# Designing a nanobody against a DUF2007 domain-containing protein

The target is a DUF2007 domain-containing protein from Eubacteriales.

Target sequence: MTQYCNRCCLPFDGECCPVCGRKNAKQIGPNDLCFLTEKEQLWSGMLADVLNQQKIPFVQKNVFGAGMAMKIGLMNERIRFYVFYGHLAEAKMIVDELFSPLSEE

Starting nanobody, numbered sequentially along the chain: QVQLVESGGGLVRPGGSLRLSCAASGSTSVLVEMGWYRQAPGKQRELVARINFIGETEYADSVKGRFTISRDNAKNAVYLQMNSLKPEDTAVYYCNARLLGNPGQQYWGQGTQVTVSS

Predicted structure:
Amino acid sequence: MTQYCNRCCLPFDGECCPVCGRKNAKQIGPNDLCFLTEKEQLWSGMLADVLNQQKIPFVQKNVFGAGMAMKIGLMNERIRFYVFYGHLAEAKMIVDELFSPLSEE
Amino acid sequence: QVQLVESGGGLVRPGGSLRLSCAASGSTSVLVEMGWYRQAPGKQRELVARINFIGETEYADSVKGRFTISRDNAKNAVYLQMNSLKPEDTAVYYCNARLLGNPGQQYWGQGTQVTVSS
Repeated sequence: MTQYCNRCCLPFDGECCPVCGRKNAKQIGPNDLCFLTEKEQLWSGMLADVLNQQKIPFVQKNVFGAGMAMKIGLMNERIRFYVFYGHLAEAKMIVDELFSPLSEE
Repeated sequence: QVQLVESGGGLVRPGGSLRLSCAASGSTSVLVEMGWYRQAPGKQRELVARINFIGETEYADSVKGRFTISRDNAKNAVYLQMNSLKPEDTAVYYCNARLLGNPGQQYWGQGTQVTVSS
């Protein structure tokens, strides 16, 4: 059965969360909020627009990062996206399709 | 169902410029990749330029430096700015798109004629 770590917002299989090591995870339900992806601020607006268009509810959270990202020079802001587990598979497919590089064919 | 409609083709002298436009109808579609292909009489259809959702581009070697592809996500449109046109650019130009959720399916426009002649 797929478990849920509420500290890491992750579904996992097995006895312990692979990120934090907690053993007393609950069985995952469709309304458990799951980490989807983390994007630089440049891409986060585009992803949010697509998730809204596809009618997938999501939560955004700002996370301060290290280093330079979008030529701002001083601050690197990254946005974490979370979706309910019931939407996670669909949302992952959307992210994969949107951010896949051009093929070299 | 999405429909792609090209415009901007025509007759131009060598060295001239044209701008092709392609708009997608079917208002809720997310275009993951868009592009322009061309087919001259007696030749196979060939890639001219393509652009993905994040703005990465690819150009055929024969058009690099002369053509520029761009997209407008708000209008679901893709453009091809063609500068320094040569007679060898004469072809029917087709818009192409791949939609979110349809990974193996490509959509094609009806084509617009570009003729470069003295």

All structures and binding effects here are computed, and none has been tested experimentally.

## Thr57Gln

What happens when Thr57 in the nanobody's CDR2 becomes glutamine? Computed binding is essentially unchanged. Both side chains only graze the target's Leu102, so the extra length seems to offer little. The starting design remains the baseline.

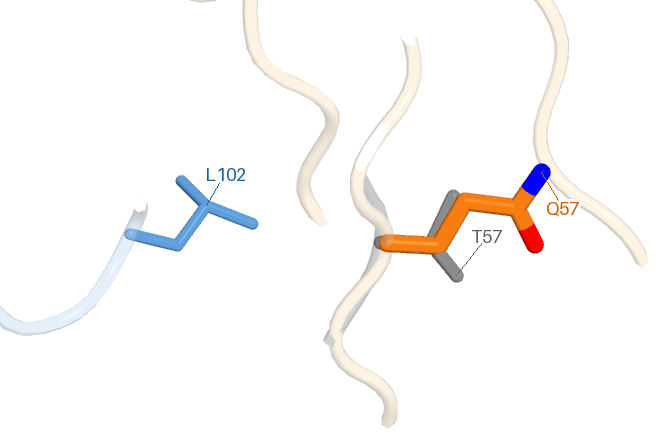
Thr57Gln beside the target's Leu102, with the old side chain gray, the new one orange and target residues blue. Only one of the repeated predictions is pictured each time, with dashes for its possible hydrogen bonds; a bond that most other predictions lack is treated as absent in the text.

## Ser29Ala/Arg50Trp/Leu100Phe/Gly101Gln

How do changes across all three CDRs fare? They are strongly disfavored by the calculation, which finds no reliable binding pose. In the baseline, Arg50 hydrogen-bonds to the target's Ser103, Leu100 rests against its Gln54, Ile94 and Glu97, and Gly101 makes a backbone hydrogen bond to Glu97. Bulkier residues might disturb either site, but their effects cannot be separated.

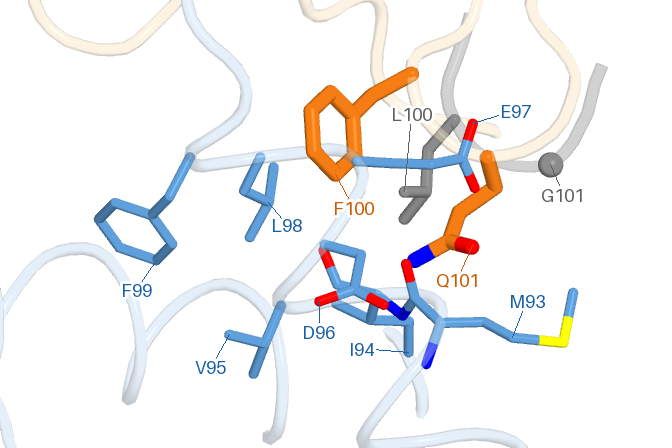
Leu100Phe and Gly101Gln, overlaid on the earlier pose, near the target's Ile94, Glu97 and Leu98.

## Phe53Leu

What does leucine do in place of CDR2's Phe53? The design is far less likely to bind, by the model, and has no dependable pose. Phenylalanine lies against the target's Met46, Val50 and Leu98, a hydrophobic patch on its helices. Leucine is also hydrophobic, which suggests that the ring's size or flat shape matters.

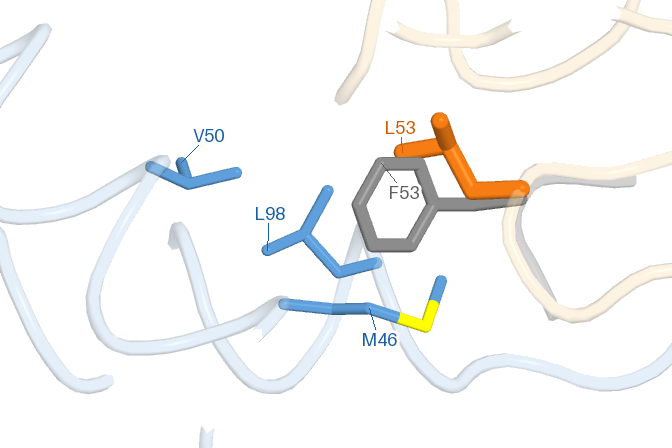
Phe53Leu, overlaid on the earlier pose, with the target's Met46, Val50 and Leu98.

## Thr28Gly/Ile54Pro/Gly55Leu/Glu56Asp

What follows from one change in CDR1 and three neighboring ones in CDR2? Computed binding drops sharply, and the pose becomes uncertain. Ile54 had covered the target's Trp43 and Phe99, while Glu56 hydrogen-bonded to the backbone of its Leu102. Gly55 had no lasting contact, but glycine permits turns that leucine resists. The loop may be distorted, though no single change can be blamed.

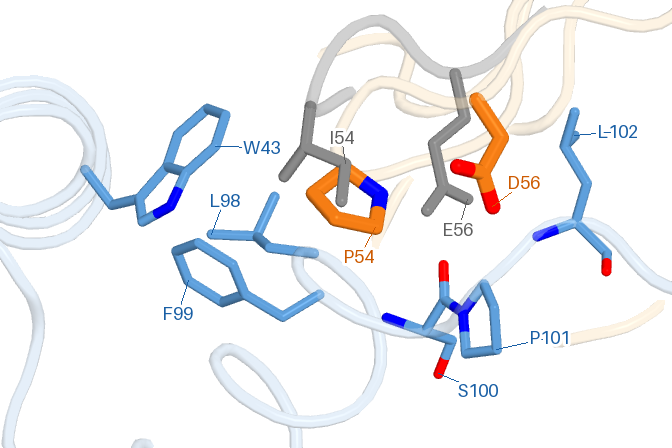
Ile54Pro and Glu56Asp, overlaid on the earlier pose, near the target's Trp43, Phe99 and Leu102.

## Glu33Thr

How does threonine compare with glutamate at CDR1 position 33? It is predicted to bind more tightly. Glu33 leaned on the target's Leu102, whereas Thr33 touches and hydrogen-bonds to its Glu105. A small, neutral hydroxyl plausibly suits that acidic neighbor better than another negative charge.

Nearby, the nanobody's Arg50 trades its hydrogen bonds to the target's Ser103 for one to the Leu102 backbone. Its Val32 and Leu100 also gain contacts with the target's Glu97 and Leu98, respectively. This design becomes the baseline.

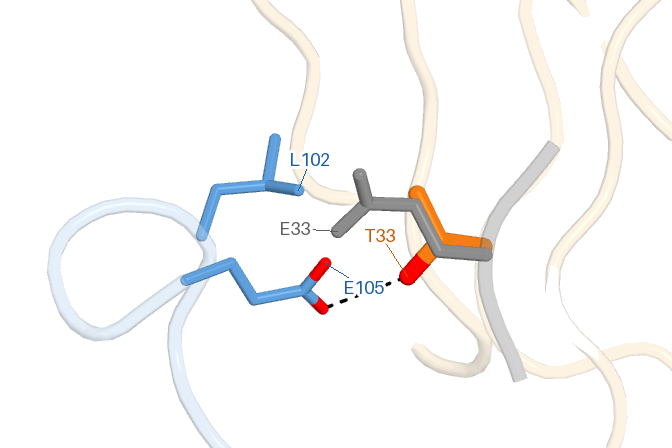
Glu33Thr with the target's Leu102 and Glu105.

## Thr33Ser/Asn52Asp/Phe53Leu/Ile54Phe

What if position 33 becomes serine while three CDR2 residues change? The combination is computed to be highly unfavorable, with no trustworthy pose. It includes Phe53Leu, already damaging alone, and a ring at position 54 does not rescue it. It also puts a charge at position 52, where asparagine hydrogen-bonded to the backbone of the target's Ser100.

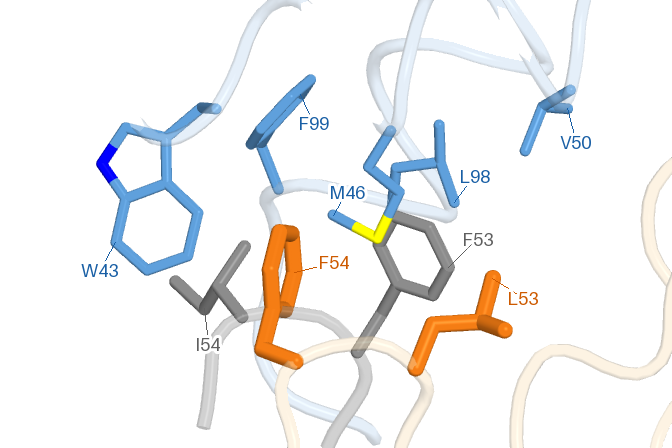
Ile54Phe and Phe53Leu with the target's Trp43, Met46, Val50, Leu98 and Phe99.

## Arg50Ile/Phe53Met/Ile54Tyr/Arg98Ile

How does the nanobody respond when two arginines become isoleucines and positions 53 and 54 change too? Predicted binding is much weaker, and no pose is convincing. Arg50 formed a salt bridge with the target's Glu105, and CDR3's Arg98 bridged to both Glu97 and Glu105. Isoleucine can do neither, although losing the Phe53 ring could also explain the result.

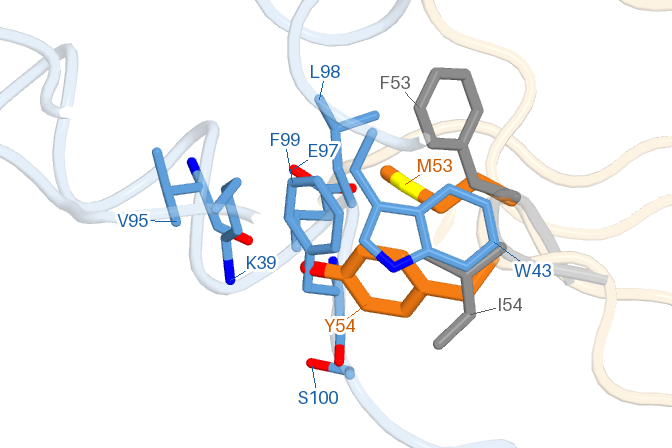
Ile54Tyr and Phe53Met, overlaid on the earlier pose, near the target's Trp43, Leu98 and Phe99.

## Thr28Gly/Thr33Glu/Glu56Asp/Asn102Gln

What comes of restoring Glu33 alongside three other changes? Computed binding goes down. Glu33 contacts the target's Leu102 and Ser103, but threonine's hydrogen bond to Glu105 is gone. The shorter Asp56 loses its bond to the Leu102 backbone, as does Arg50. The nanobody's positions 28 and 102 remain peripheral, so the changes at 33 and 56 are the likelier causes. Thr33 stays.

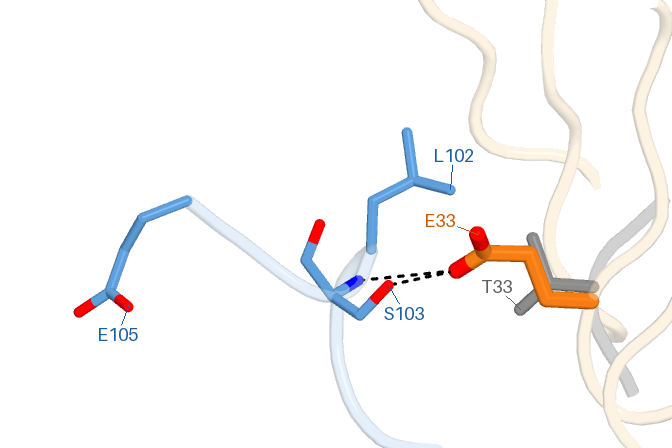
Thr33Glu with the target's Leu102, Ser103 and Glu105.

## Phe53Val/Thr57Ser

What is the effect of two smaller side chains in CDR2? The calculation heavily disfavors the pair and cannot place the nanobody with confidence. Thr57 hardly meets the target, so suspicion falls on Val53, which probably covers too little of the target's Met46, Val50 and Leu98.

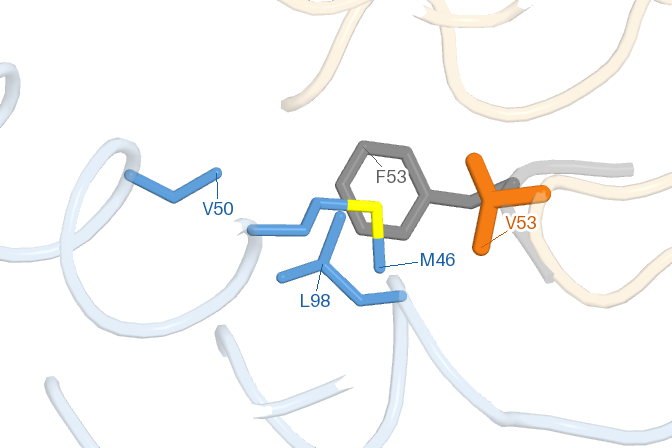
Phe53Val with the target's Met46, Val50 and Leu98.

## Ile54Pro/Gly101Lys

How do proline in CDR2 and lysine in CDR3 work together? The design is more likely to bind, by the model. Pro54 keeps isoleucine's contacts with the target's Trp43 and Phe99 and adds a backbone hydrogen bond to Trp43. The neighboring Phe53 now reaches Phe99 too.

Lys101 retains glycine's backbone bond to the target's Glu97, while its side chain lies along Ile94, hydrogen-bonds to Gln54 and forms a salt bridge with Glu90. A long carbon chain with a positive tip seems well matched to that surface. Neither change is tested alone, and both enter the baseline. Proline's earlier appearance in a disfavored design was thus a poor guide to its usefulness.

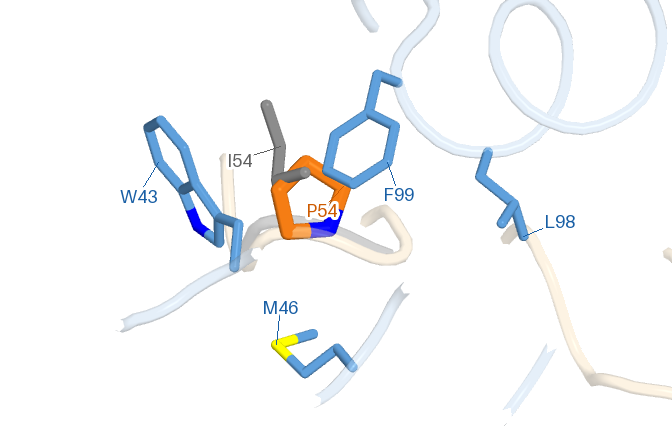
Ile54Pro with the target's Trp43, Met46, Leu98 and Phe99.

## Thr28Gly

What does removing the side chain of CDR1's Thr28 do on its own? Predicted binding stays about level. This residue hydrogen-bonds to the target's Gln53 through its backbone, which glycine does as well. The baseline keeps threonine.

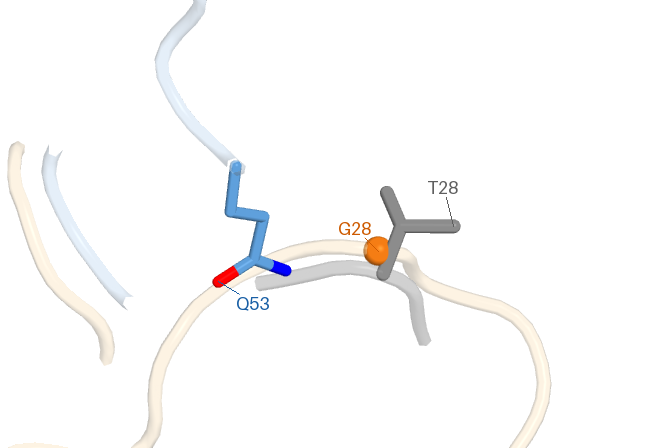
Thr28Gly beside the target's Gln53.

## Arg50Tyr/Arg98Tyr

What happens with tyrosine in place of both arginines? Computed binding falls steeply, leaving no reliable pose. Arg50 had bonded to the backbone of the target's Leu102, and Arg98 had paired with its Glu97 and Glu105. Tyrosine can donate a hydrogen bond but lacks a positive charge. With Phe53 intact here, at least one arginine appears important.

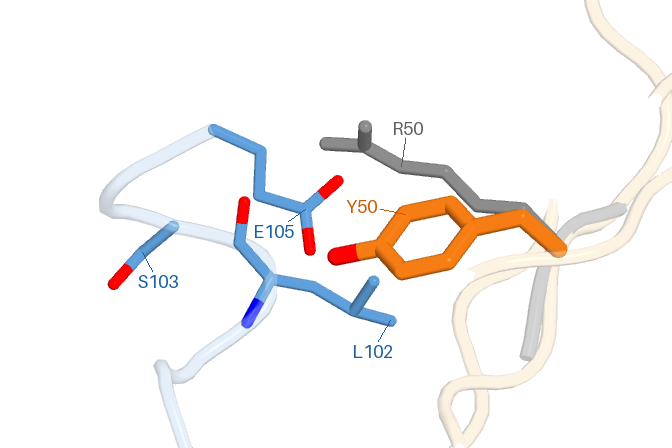
Arg50Tyr, overlaid on the earlier pose, with the target's Leu102, Ser103 and Glu105.

## Phe53Ile/Arg98Leu

How do aliphatic residues fare at positions 53 and 98? The design is predicted to bind far more weakly, and its placement is uncertain. It gives up both the ring on the target's hydrophobic patch and the salt bridges to its Glu97 and Glu105. Either loss might be enough.

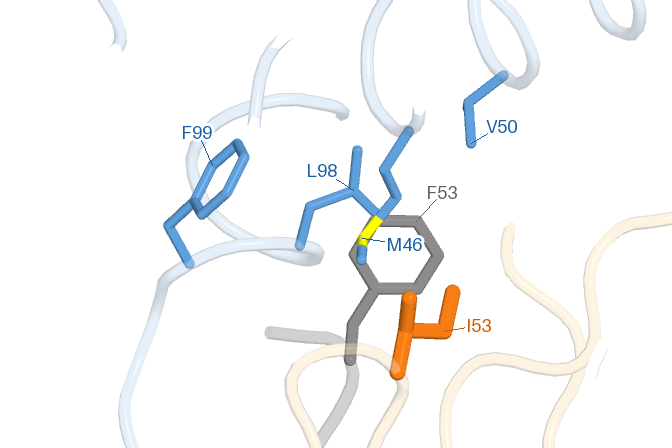
Phe53Ile with the target's Met46, Val50, Leu98 and Phe99.

## Arg50Glu/Leu99Tyr

What about reversing the charge at position 50 while enlarging CDR3's Leu99? This is computed to be very unfavorable, without a credible pose. Leu99 only brushed the target's Glu97. Glutamate, however, cannot donate Arg50's hydrogen bond to the target's Leu102 backbone and may repel its Glu105, making it the more probable cause.

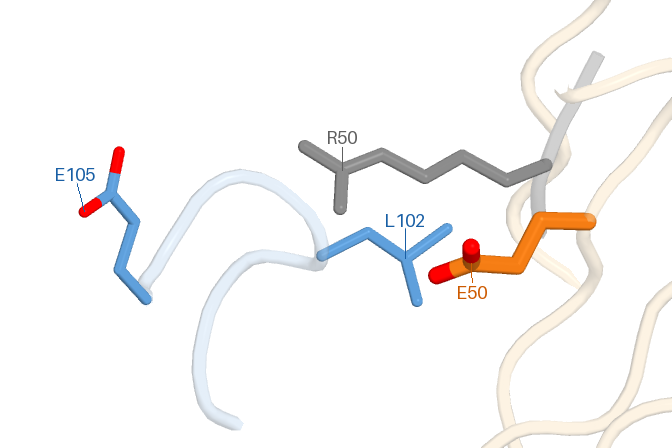
Arg50Glu with the target's Leu102 and Glu105.

## Val30His/Lys101His

What do histidines bring to CDR1 and CDR3? The model rates binding as much less likely. His30 meets the target's Gln53 and Gln54 but gives up valine's hydrophobic contact with Val50. His101 still touches the target's Gln54 and Ile94, yet loses the Glu90 salt bridge and the backbone bond to Glu97. The nanobody's Pro54 also loses its bond to Trp43. The new polar contacts apparently cannot offset these losses.

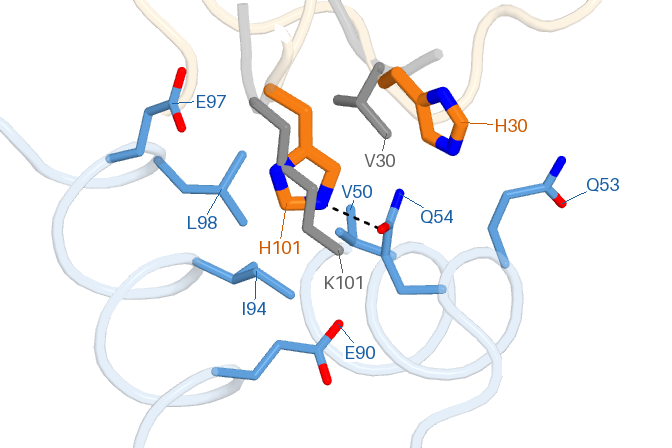
Lys101His and Val30His near the target's Val50, Gln53, Gln54, Glu90 and Ile94.

## Thr28Gly/Ser29Val/Leu31Pro/Asn102Gln

How does reworking three CDR1 residues and one in CDR3 turn out? The calculation favors it, and it becomes the baseline. Gly28 lacks the earlier backbone bond to the target's Gln53, Val29 only skims that residue, and neither Pro31 nor Gln102 holds a steady contact. The contacts do not explain the gain. Proline might help set the loop's shape, but that is conjecture.

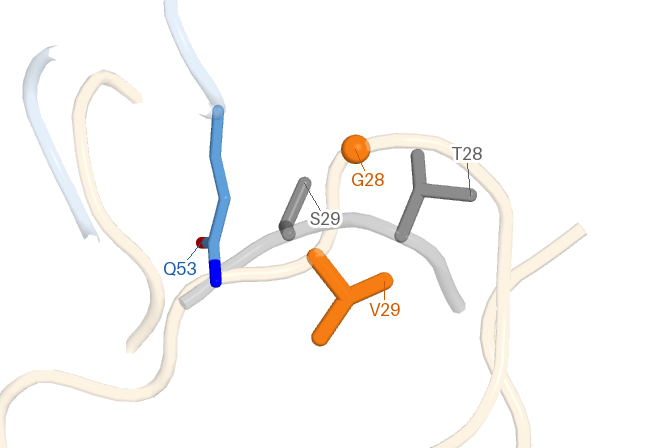
Thr28Gly and Ser29Val beside the target's Gln53.

## What the predictions favor

The best design carries Thr28Gly/Ser29Val/Leu31Pro/Glu33Thr/Ile54Pro/Gly101Lys/Asn102Gln. It has a confidently modeled interface and is predicted to bind far more tightly than the starting nanobody.

Final sequence: QVQLVESGGGLVRPGGSLRLSCAASGSGVVPVTMGWYRQAPGKQRELVARINFPGETEYADSVKGRFTISRDNAKNAVYLQMNSLKPEDTAVYYCNARLLKQPGQQYWGQGTQVTVSS

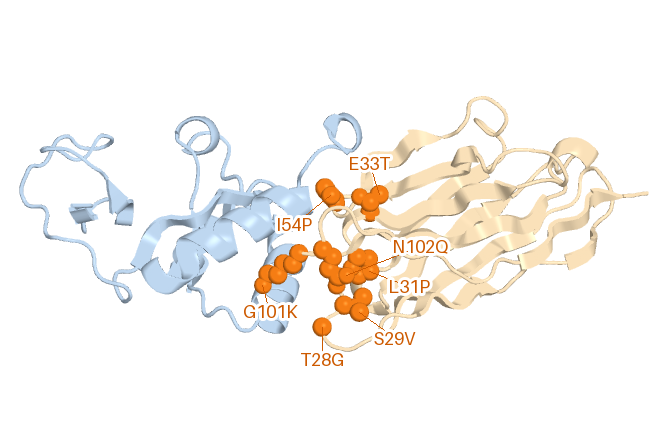
The final complex, with the target pale blue, the nanobody pale orange and side chains that differ from the start as orange spheres.

On the target's helices, the predictions favor hydrophobic coverage. The clearest case is the nanobody's Phe53, whose ring meets the target's Met46, Val50, Leu98 and Phe99. Around it, the nanobody's Val30, Val32, Pro54 and Leu100 extend that coverage, reaching from the target's Trp43 to its Ile94.

The target's acidic residues appear to suit positive charges and hydrogen-bond donors: Lys101 for Glu90, Arg98 for Glu97 and Glu105, and Thr33 for Glu105. Along the target's tail, the nanobody's Arg50, Asn52 and Glu56 supply polar groups that reach the backbone at Ser100 and Leu102.

The calculations argue against an aliphatic residue at nanobody position 53 or glutamate at 33. Replacing Arg50 or Arg98, shortening Glu56, and putting histidine at 30 or 101 also look risky, though these were tried only in combinations. Positions 28 and 57 tolerate the single changes tried there with little predicted effect.